Biochemist: The target is the growth inhibitor PemK from Streptomyces, or possibly one domain of it: MAVRRWDASRGGPRLAGAAHRPAPGEIWLAMVPLREDPARQLRHYCVVLAVHPGHAEVAQITTKDKDGRADHIRIPNDGWDKASGRAHWVEFGRTPRLVDYGMFLRSRPQGRCPAPVWRQLSRQVG

The starting design is a 64-residue minibinder: MSSRPANYSPEERAALIEWVRLELRRAGGDMMKYWDKLDSMSDRELLVLAQRARDAAARKRDAQ

This is the structural model for those sequences.
Amino acid sequence: MAVRRWDASRGGPRLAGAAHRPAPGEIWLAMVPLREDPARQLRHYCVVLAVHPGHAEVAQITTKDKDGRADHIRIPNDGWDKASGRAHWVEFGRTPRLVDYGMFLRSRPQGRCPAPVWRQLSRQVG
Amino acid sequence: MSSRPANYSPEERAALIEWVRLELRRAGGDMMKYWDKLDSMSDRELLVLAQRARDAAARKRDAQ
């Protein structure tokens, strides 16, 4: 299957087209649909779980403390979030968010999900 | 330049619509009212609808 590249860098807030197509396991900054209202979106780092021709399925990352929660996993910040010194958690076992490629806000991934976390996340992708 | 949603090729849009129908069917109930309205929706609206449908299906599953 051919992966289609498209340009999403036209307009603001700055929506950069990806020079590199998102791939499973990568960490990206994106406009991610809210669970309470998917027509609204907020800026989050996220782990790409699966890719489709025009959108990706992602797991949202938060700095809101989720320690001890079954629906989140602690994820190390290996330098991909330079703005925050806080701990991070990625959603786990929650319905993945759908993000069209025009809503990815950088031209390249900001990092890669660590292997132990990725093994857990990738098992949930149906 | 204003924000623009992703442009899907005709083939990609057709696949998106088929996938949205799958998600609507899985959610069932009230979500089926959109079954015949997909051709009039933008690609962005289709993704929002798909998100709502899969969230609804997940709520049904979690209530078991």

Where does it sit?

Structural biologist: Across target strands carrying H55, E57 and R97 to D100, and the loops around P38 and P53. Binder helix 3 supplies most contacts, with help from helix 1 and the N-terminal loop. All structures and outcomes here are model predictions, so experiments might show otherwise.

Biochemist: Each mutant builds on the running best, initially the starting design. Is predicted binding lower or higher after E12A with D55Q?

Structural biologist: Lower. In helix 1, A12 still meets the target's P53. In helix 3, neutral Q55 trades a salt bridge to target R97 for contact with R35, including a backbone hydrogen bond. The binder shifts and its Q51 loses part of its hold. The missing charge is a plausible cause, though neither edit is isolated.

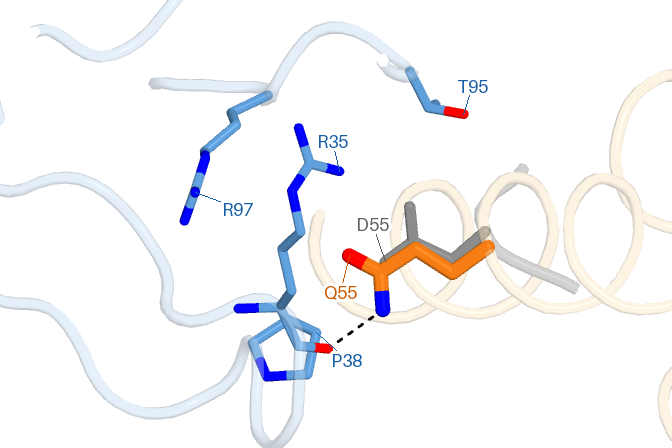
D55Q near target R35, P38, T95 and R97, with the old side chain gray, the new one orange and target residues blue. These views use one predicted model apiece and draw its polar contacts as dashes; the text counts only contacts that most of the models share.

Biochemist: Would the L47K mutant be preferred over the running best?

Structural biologist: No, it is predicted to bind far worse. L47, in helix 3, lies against the target's H55 and D100; with lysine, no reliable placement emerges. Despite the nearby acid, I infer that this spot needs a nonpolar side chain.

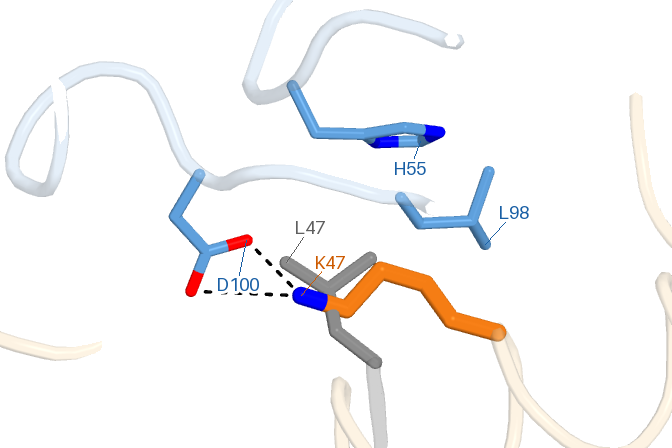
L47K with target H55, L98 and D100.

Biochemist: Tighter or looser after A6S with K37E?

Structural biologist: Neither, really, in the prediction. Both are binder loop positions without lasting target contact before or after, which may be why even a charge reversal is tolerated.

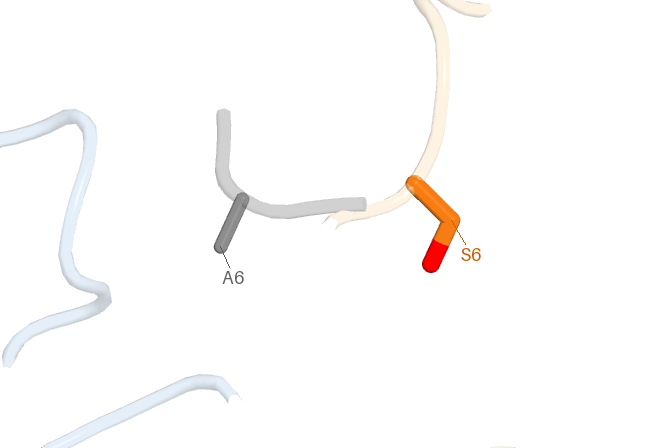
A6S, with the old binder overlaid on the new pose and no target residue close enough to draw.

Biochemist: Is the computed effect of Q51N on affinity positive, negative or null?

Structural biologist: Negative. From helix 3, Q51 rests against target P38, R97 and L98 and hydrogen-bonds to the backbones of P96 and L98. Asparagine keeps the amide but loses the P96 bond and the R97 contact. Being one carbon shorter, it probably cannot span both backbone sites.

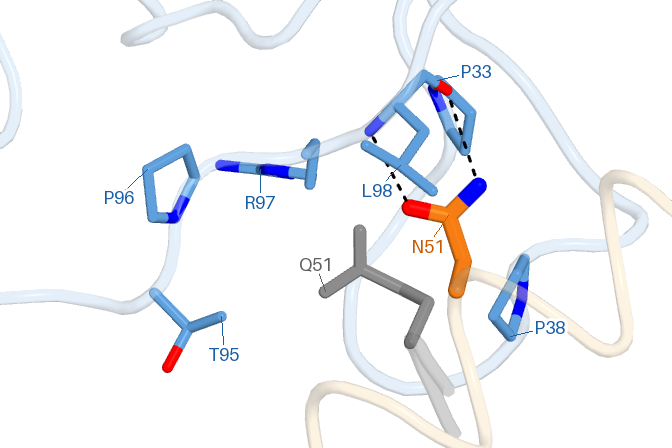
Q51N with target P38, P96, R97 and L98.

Biochemist: Does Y8K with V48A lower or raise predicted binding?

Structural biologist: It lowers it greatly. Loop residue Y8 lies on target G54 and hydrogen-bonds to its backbone. Lysine keeps the bond and adds a salt bridge to D100, but loses the packing. In helix 3, A48 retains target P38 but loses A39, and the binder's D55 swaps R97 for R35. Either edit could be responsible, and a new salt bridge evidently guarantees nothing.

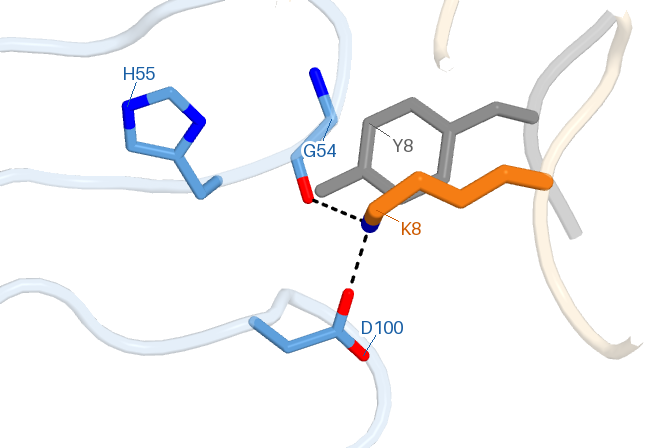
Y8K with target G54, H55 and D100.

Biochemist: Would R52L be favored over the running best?

Structural biologist: No, the running best is expected to bind much better. R52, in helix 3, pairs with the target's D37 and leans on P38. Leucine keeps only the P38 contact, and the pose moves. A greasy group may be a poor neighbor for that acid.

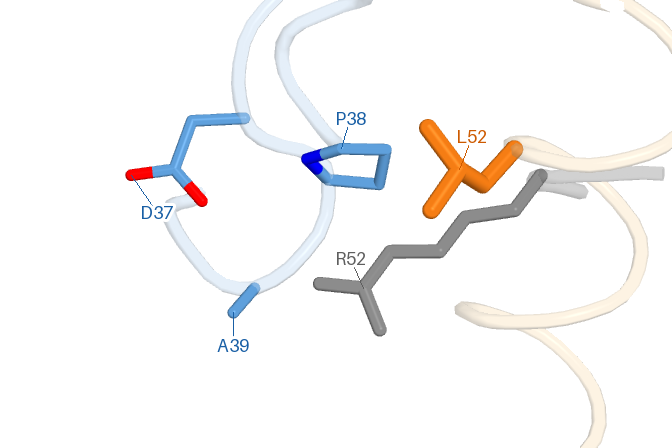
R52L with target D37, P38 and A39.

Biochemist: Is modelled binding tighter or looser with Y8M and L47G?

Structural biologist: Far looser. The mutant has no dependable pose, so I cannot describe new contacts. It loses the ring beside target G54 and the whole side chain against H55 and D100, and glycine can weaken a helix. The edits' shares cannot be separated.

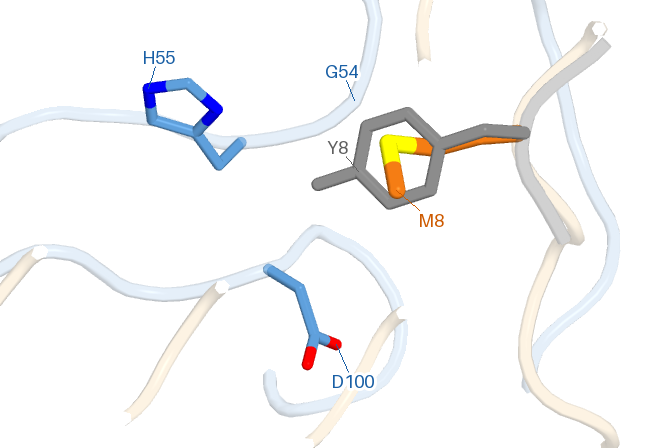
Y8M, overlaid on the earlier design's pose, with target G54, H55 and D100.

Biochemist: What is the predicted effect of V48I on affinity?

Structural biologist: Essentially null. The pose shifts, but isoleucine covers the target's P38 and A39 as valine does. Both are branched and nonpolar, and the extra carbon appears to add little.

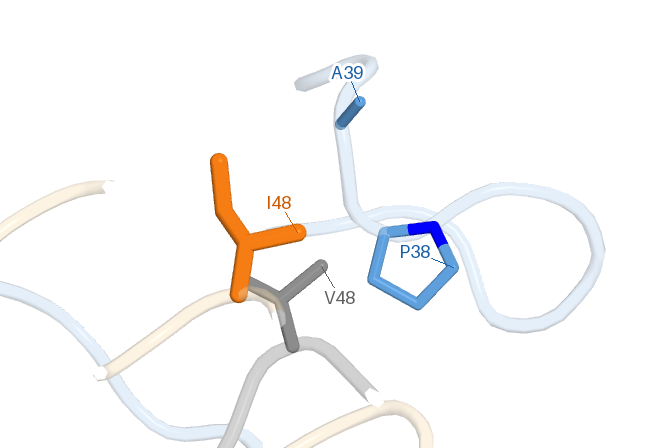
V48I with target P38 and A39.

Biochemist: Is computed binding lower or higher after W19N?

Structural biologist: Much lower. W19 reaches from helix 1 to the target's H55 and L98, whereas asparagine makes no stable contact. The binder moves, its Q51 loses the bond to P96, and its D55 leaves R97 for R35. The large ring seems to help seat the whole interface.

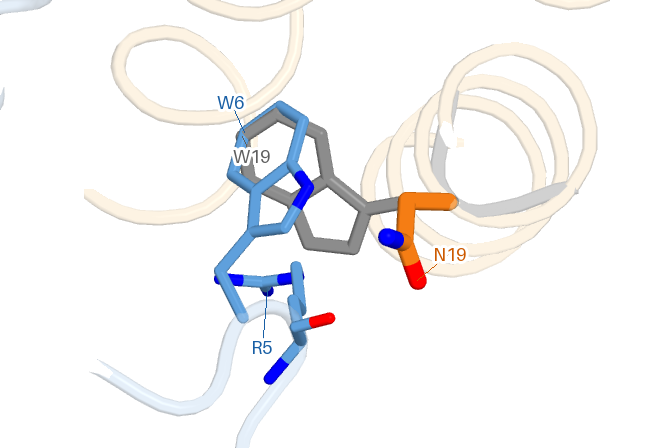
W19N, with the old binder overlaid on the new pose, and target R5 and W6.

Biochemist: Would E12Q with L47R be preferred?

Structural biologist: No, it is predicted to bind far worse, with no trustworthy pose. The original residues touch target P53 and the H55–D100 patch, respectively. E12Q may contribute, but the result echoes lysine alone at 47, suggesting that a positive charge fits badly there.

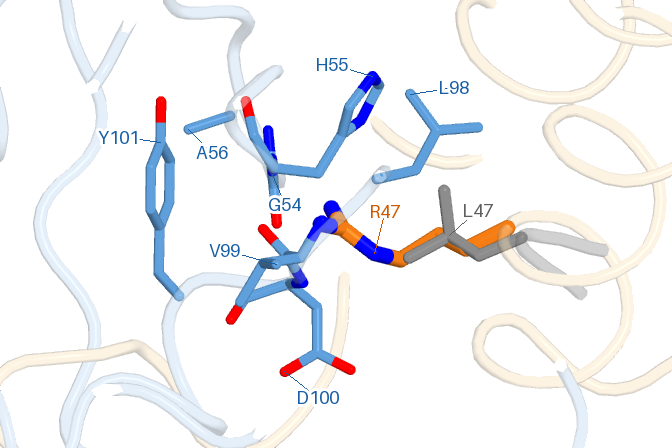
L47R, overlaid on the earlier design's pose, with target H55, L98, V99 and D100.

Biochemist: Tighter or looser after R52K?

Structural biologist: About the same, as modelled. Lysine stays against target P38 but forms no salt bridge with D37. So that bridge looks dispensable; a long, positive side chain near the acid may be enough, which would explain the contrast with leucine.

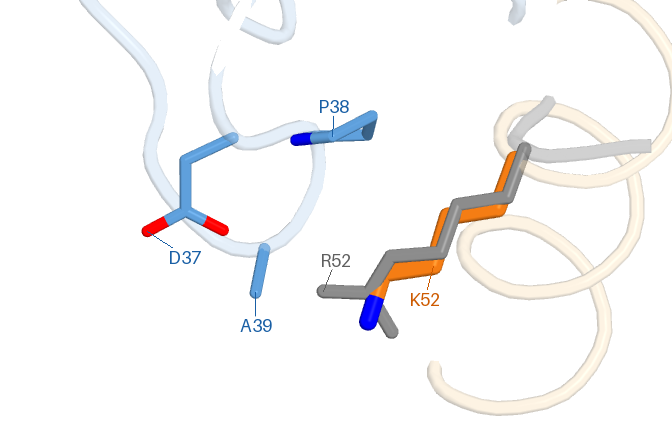
R52K with target D37, P38 and A39.

Biochemist: And is the expected effect of R52N positive, negative or null?

Structural biologist: Negative, though less so than with leucine. Asparagine loses the bridge to target D37 and only grazes P38. It lacks length and charge, but its polarity may suit the acid better than leucine does.

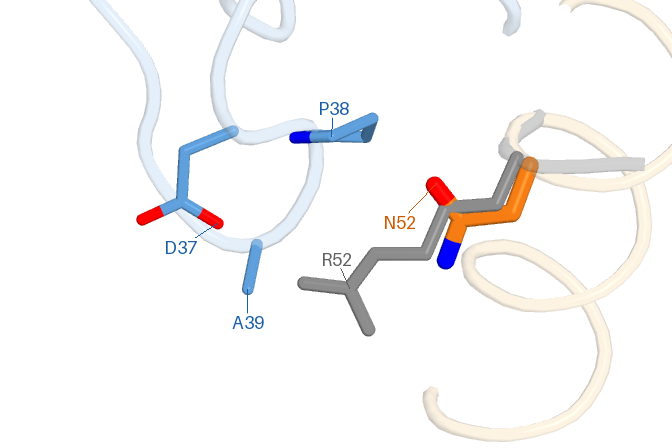
R52N with target D37, P38 and A39.

Biochemist: Lower or higher binding after S3M with R44V?

Structural biologist: Neither; the prediction is essentially unchanged. In the N-terminal loop, M3 gains contact with target Q41 and M103, while helix 3 position 44 loses its faint touch on Q41. These changes may be too peripheral to matter, or may cancel.

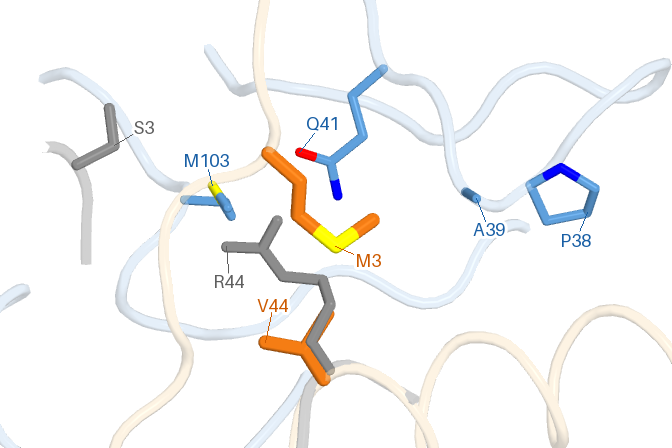
S3M and R44V, with the old binder overlaid on the new pose, and target P38, A39, Q41 and M103.

Biochemist: Would M1W engage the target better than the running best?

Structural biologist: No, neither is predicted to bind better. The binder's first residue goes from no steady contact to just brushing target L105. A big ring on a probably mobile end buys little.

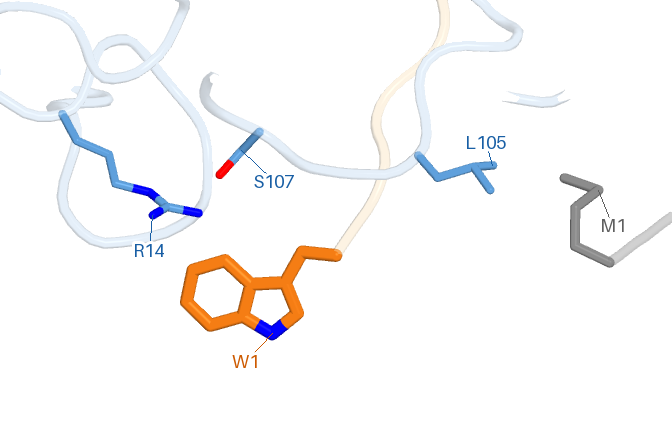
M1W, with the old binder overlaid on the new pose, and target R14, L105 and S107.

Biochemist: Tighter or looser after R4E with Y8H?

Structural biologist: Tighter, in the prediction, so this mutant becomes the running best and both edits carry forward. H8 keeps tyrosine's packing and backbone bond at target G54 and adds a hydrogen bond to D100, while the binder's A15 now meets P53. Loop position 4 makes no steady contact either way. A compact polar ring is a tempting explanation, but the charge reversal could also contribute.

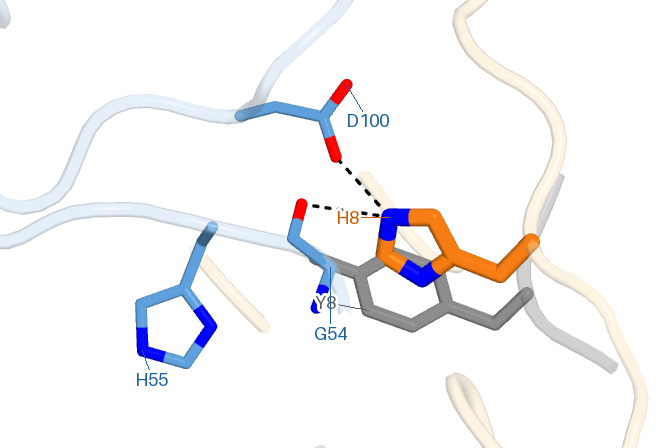
Y8H with target G54, H55 and D100.

Biochemist: On that background, what is the computed effect of L47A with A50K?

Structural biologist: Strongly negative, with no credible pose. In the running best, L47 fits against target H55, L98, V99 and D100, and its helix neighbor A50 skims L98. Alanine could leave a hollow, and lysine could crowd L98; either might do the damage.

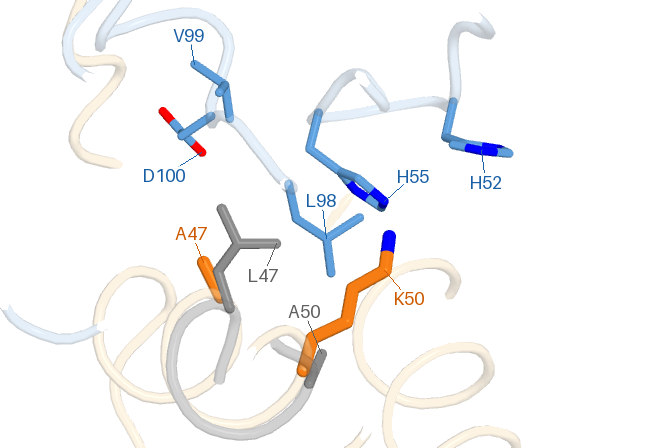
L47A and A50K, overlaid on the earlier design's pose, with target H52, H55, L98, V99 and D100.

Biochemist: Is predicted binding lower or higher after L47M?

Structural biologist: Much the same, so leucine stays. Methionine meets the same target residues, H55, L98, V99 and D100. Set beside the charged and tiny replacements, this suggests that nonpolar bulk matters more than exact shape.

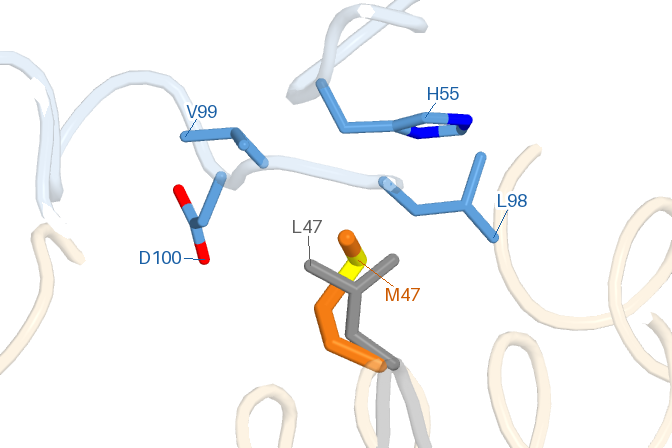
L47M with target H55, L98, V99 and D100.

Biochemist: Would W19F be preferred over the running best?

Structural biologist: Yes, it is expected to bind better, and it is kept. In this background, tryptophan touches target H52, H55 and E57. Phenylalanine keeps both histidines and exchanges E57 for L98. The smaller ring may sit better against that nonpolar leucine while preserving the bulk that asparagine lacks.

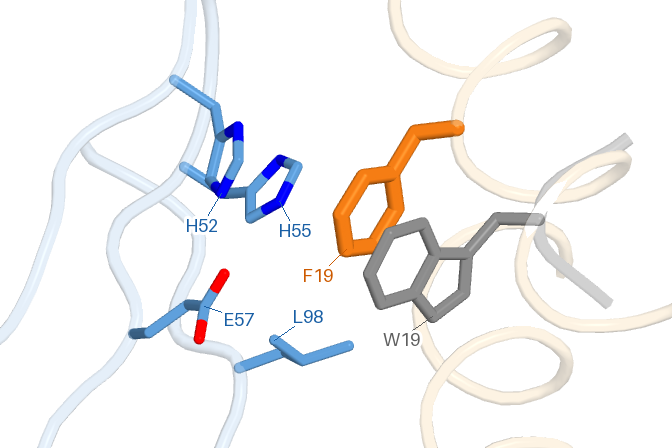
W19F with target H52, H55, E57 and L98.

Biochemist: Which design is best overall?

Structural biologist: The one carrying R4E, Y8H and W19F. It has a confidently modelled interface and is predicted to bind far better than the start. Its sequence is: MSSEPANHSPEERAALIEFVRLELRRAGGDMMKYWDKLDSMSDRELLVLAQRARDAAARKRDAQ

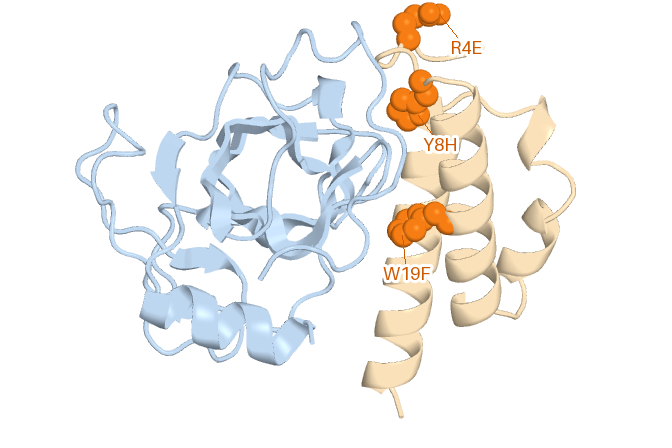
The final complex, with the target pale blue, the binder pale orange and side chains that differ from the start as orange spheres.

Biochemist: What does this target want from a binder?

Structural biologist: The predictions favor a nonpolar center on the target's H55 and L98: leucine or methionine at binder position 47, and an aromatic ring at 19, preferably phenylalanine. Glutamine at 51 reaches the backbones of target P96 and L98, and valine or isoleucine at 48 covers P38 and A39.

Around that center, they favor arginine or lysine at 52 near target D37, and histidine at 8 beside D100, although that edit only appears together with R4E. The best design also pairs binder R54 with target E57 and binder D55 with target R97; the former is never varied, and the latter never alone.

They argue against positive charge or, less certainly, tiny residues at 47, against asparagine at 19 or 51, and against leucine or asparagine at 52. Extra bulk at the binder's N-terminus brings no predicted gain.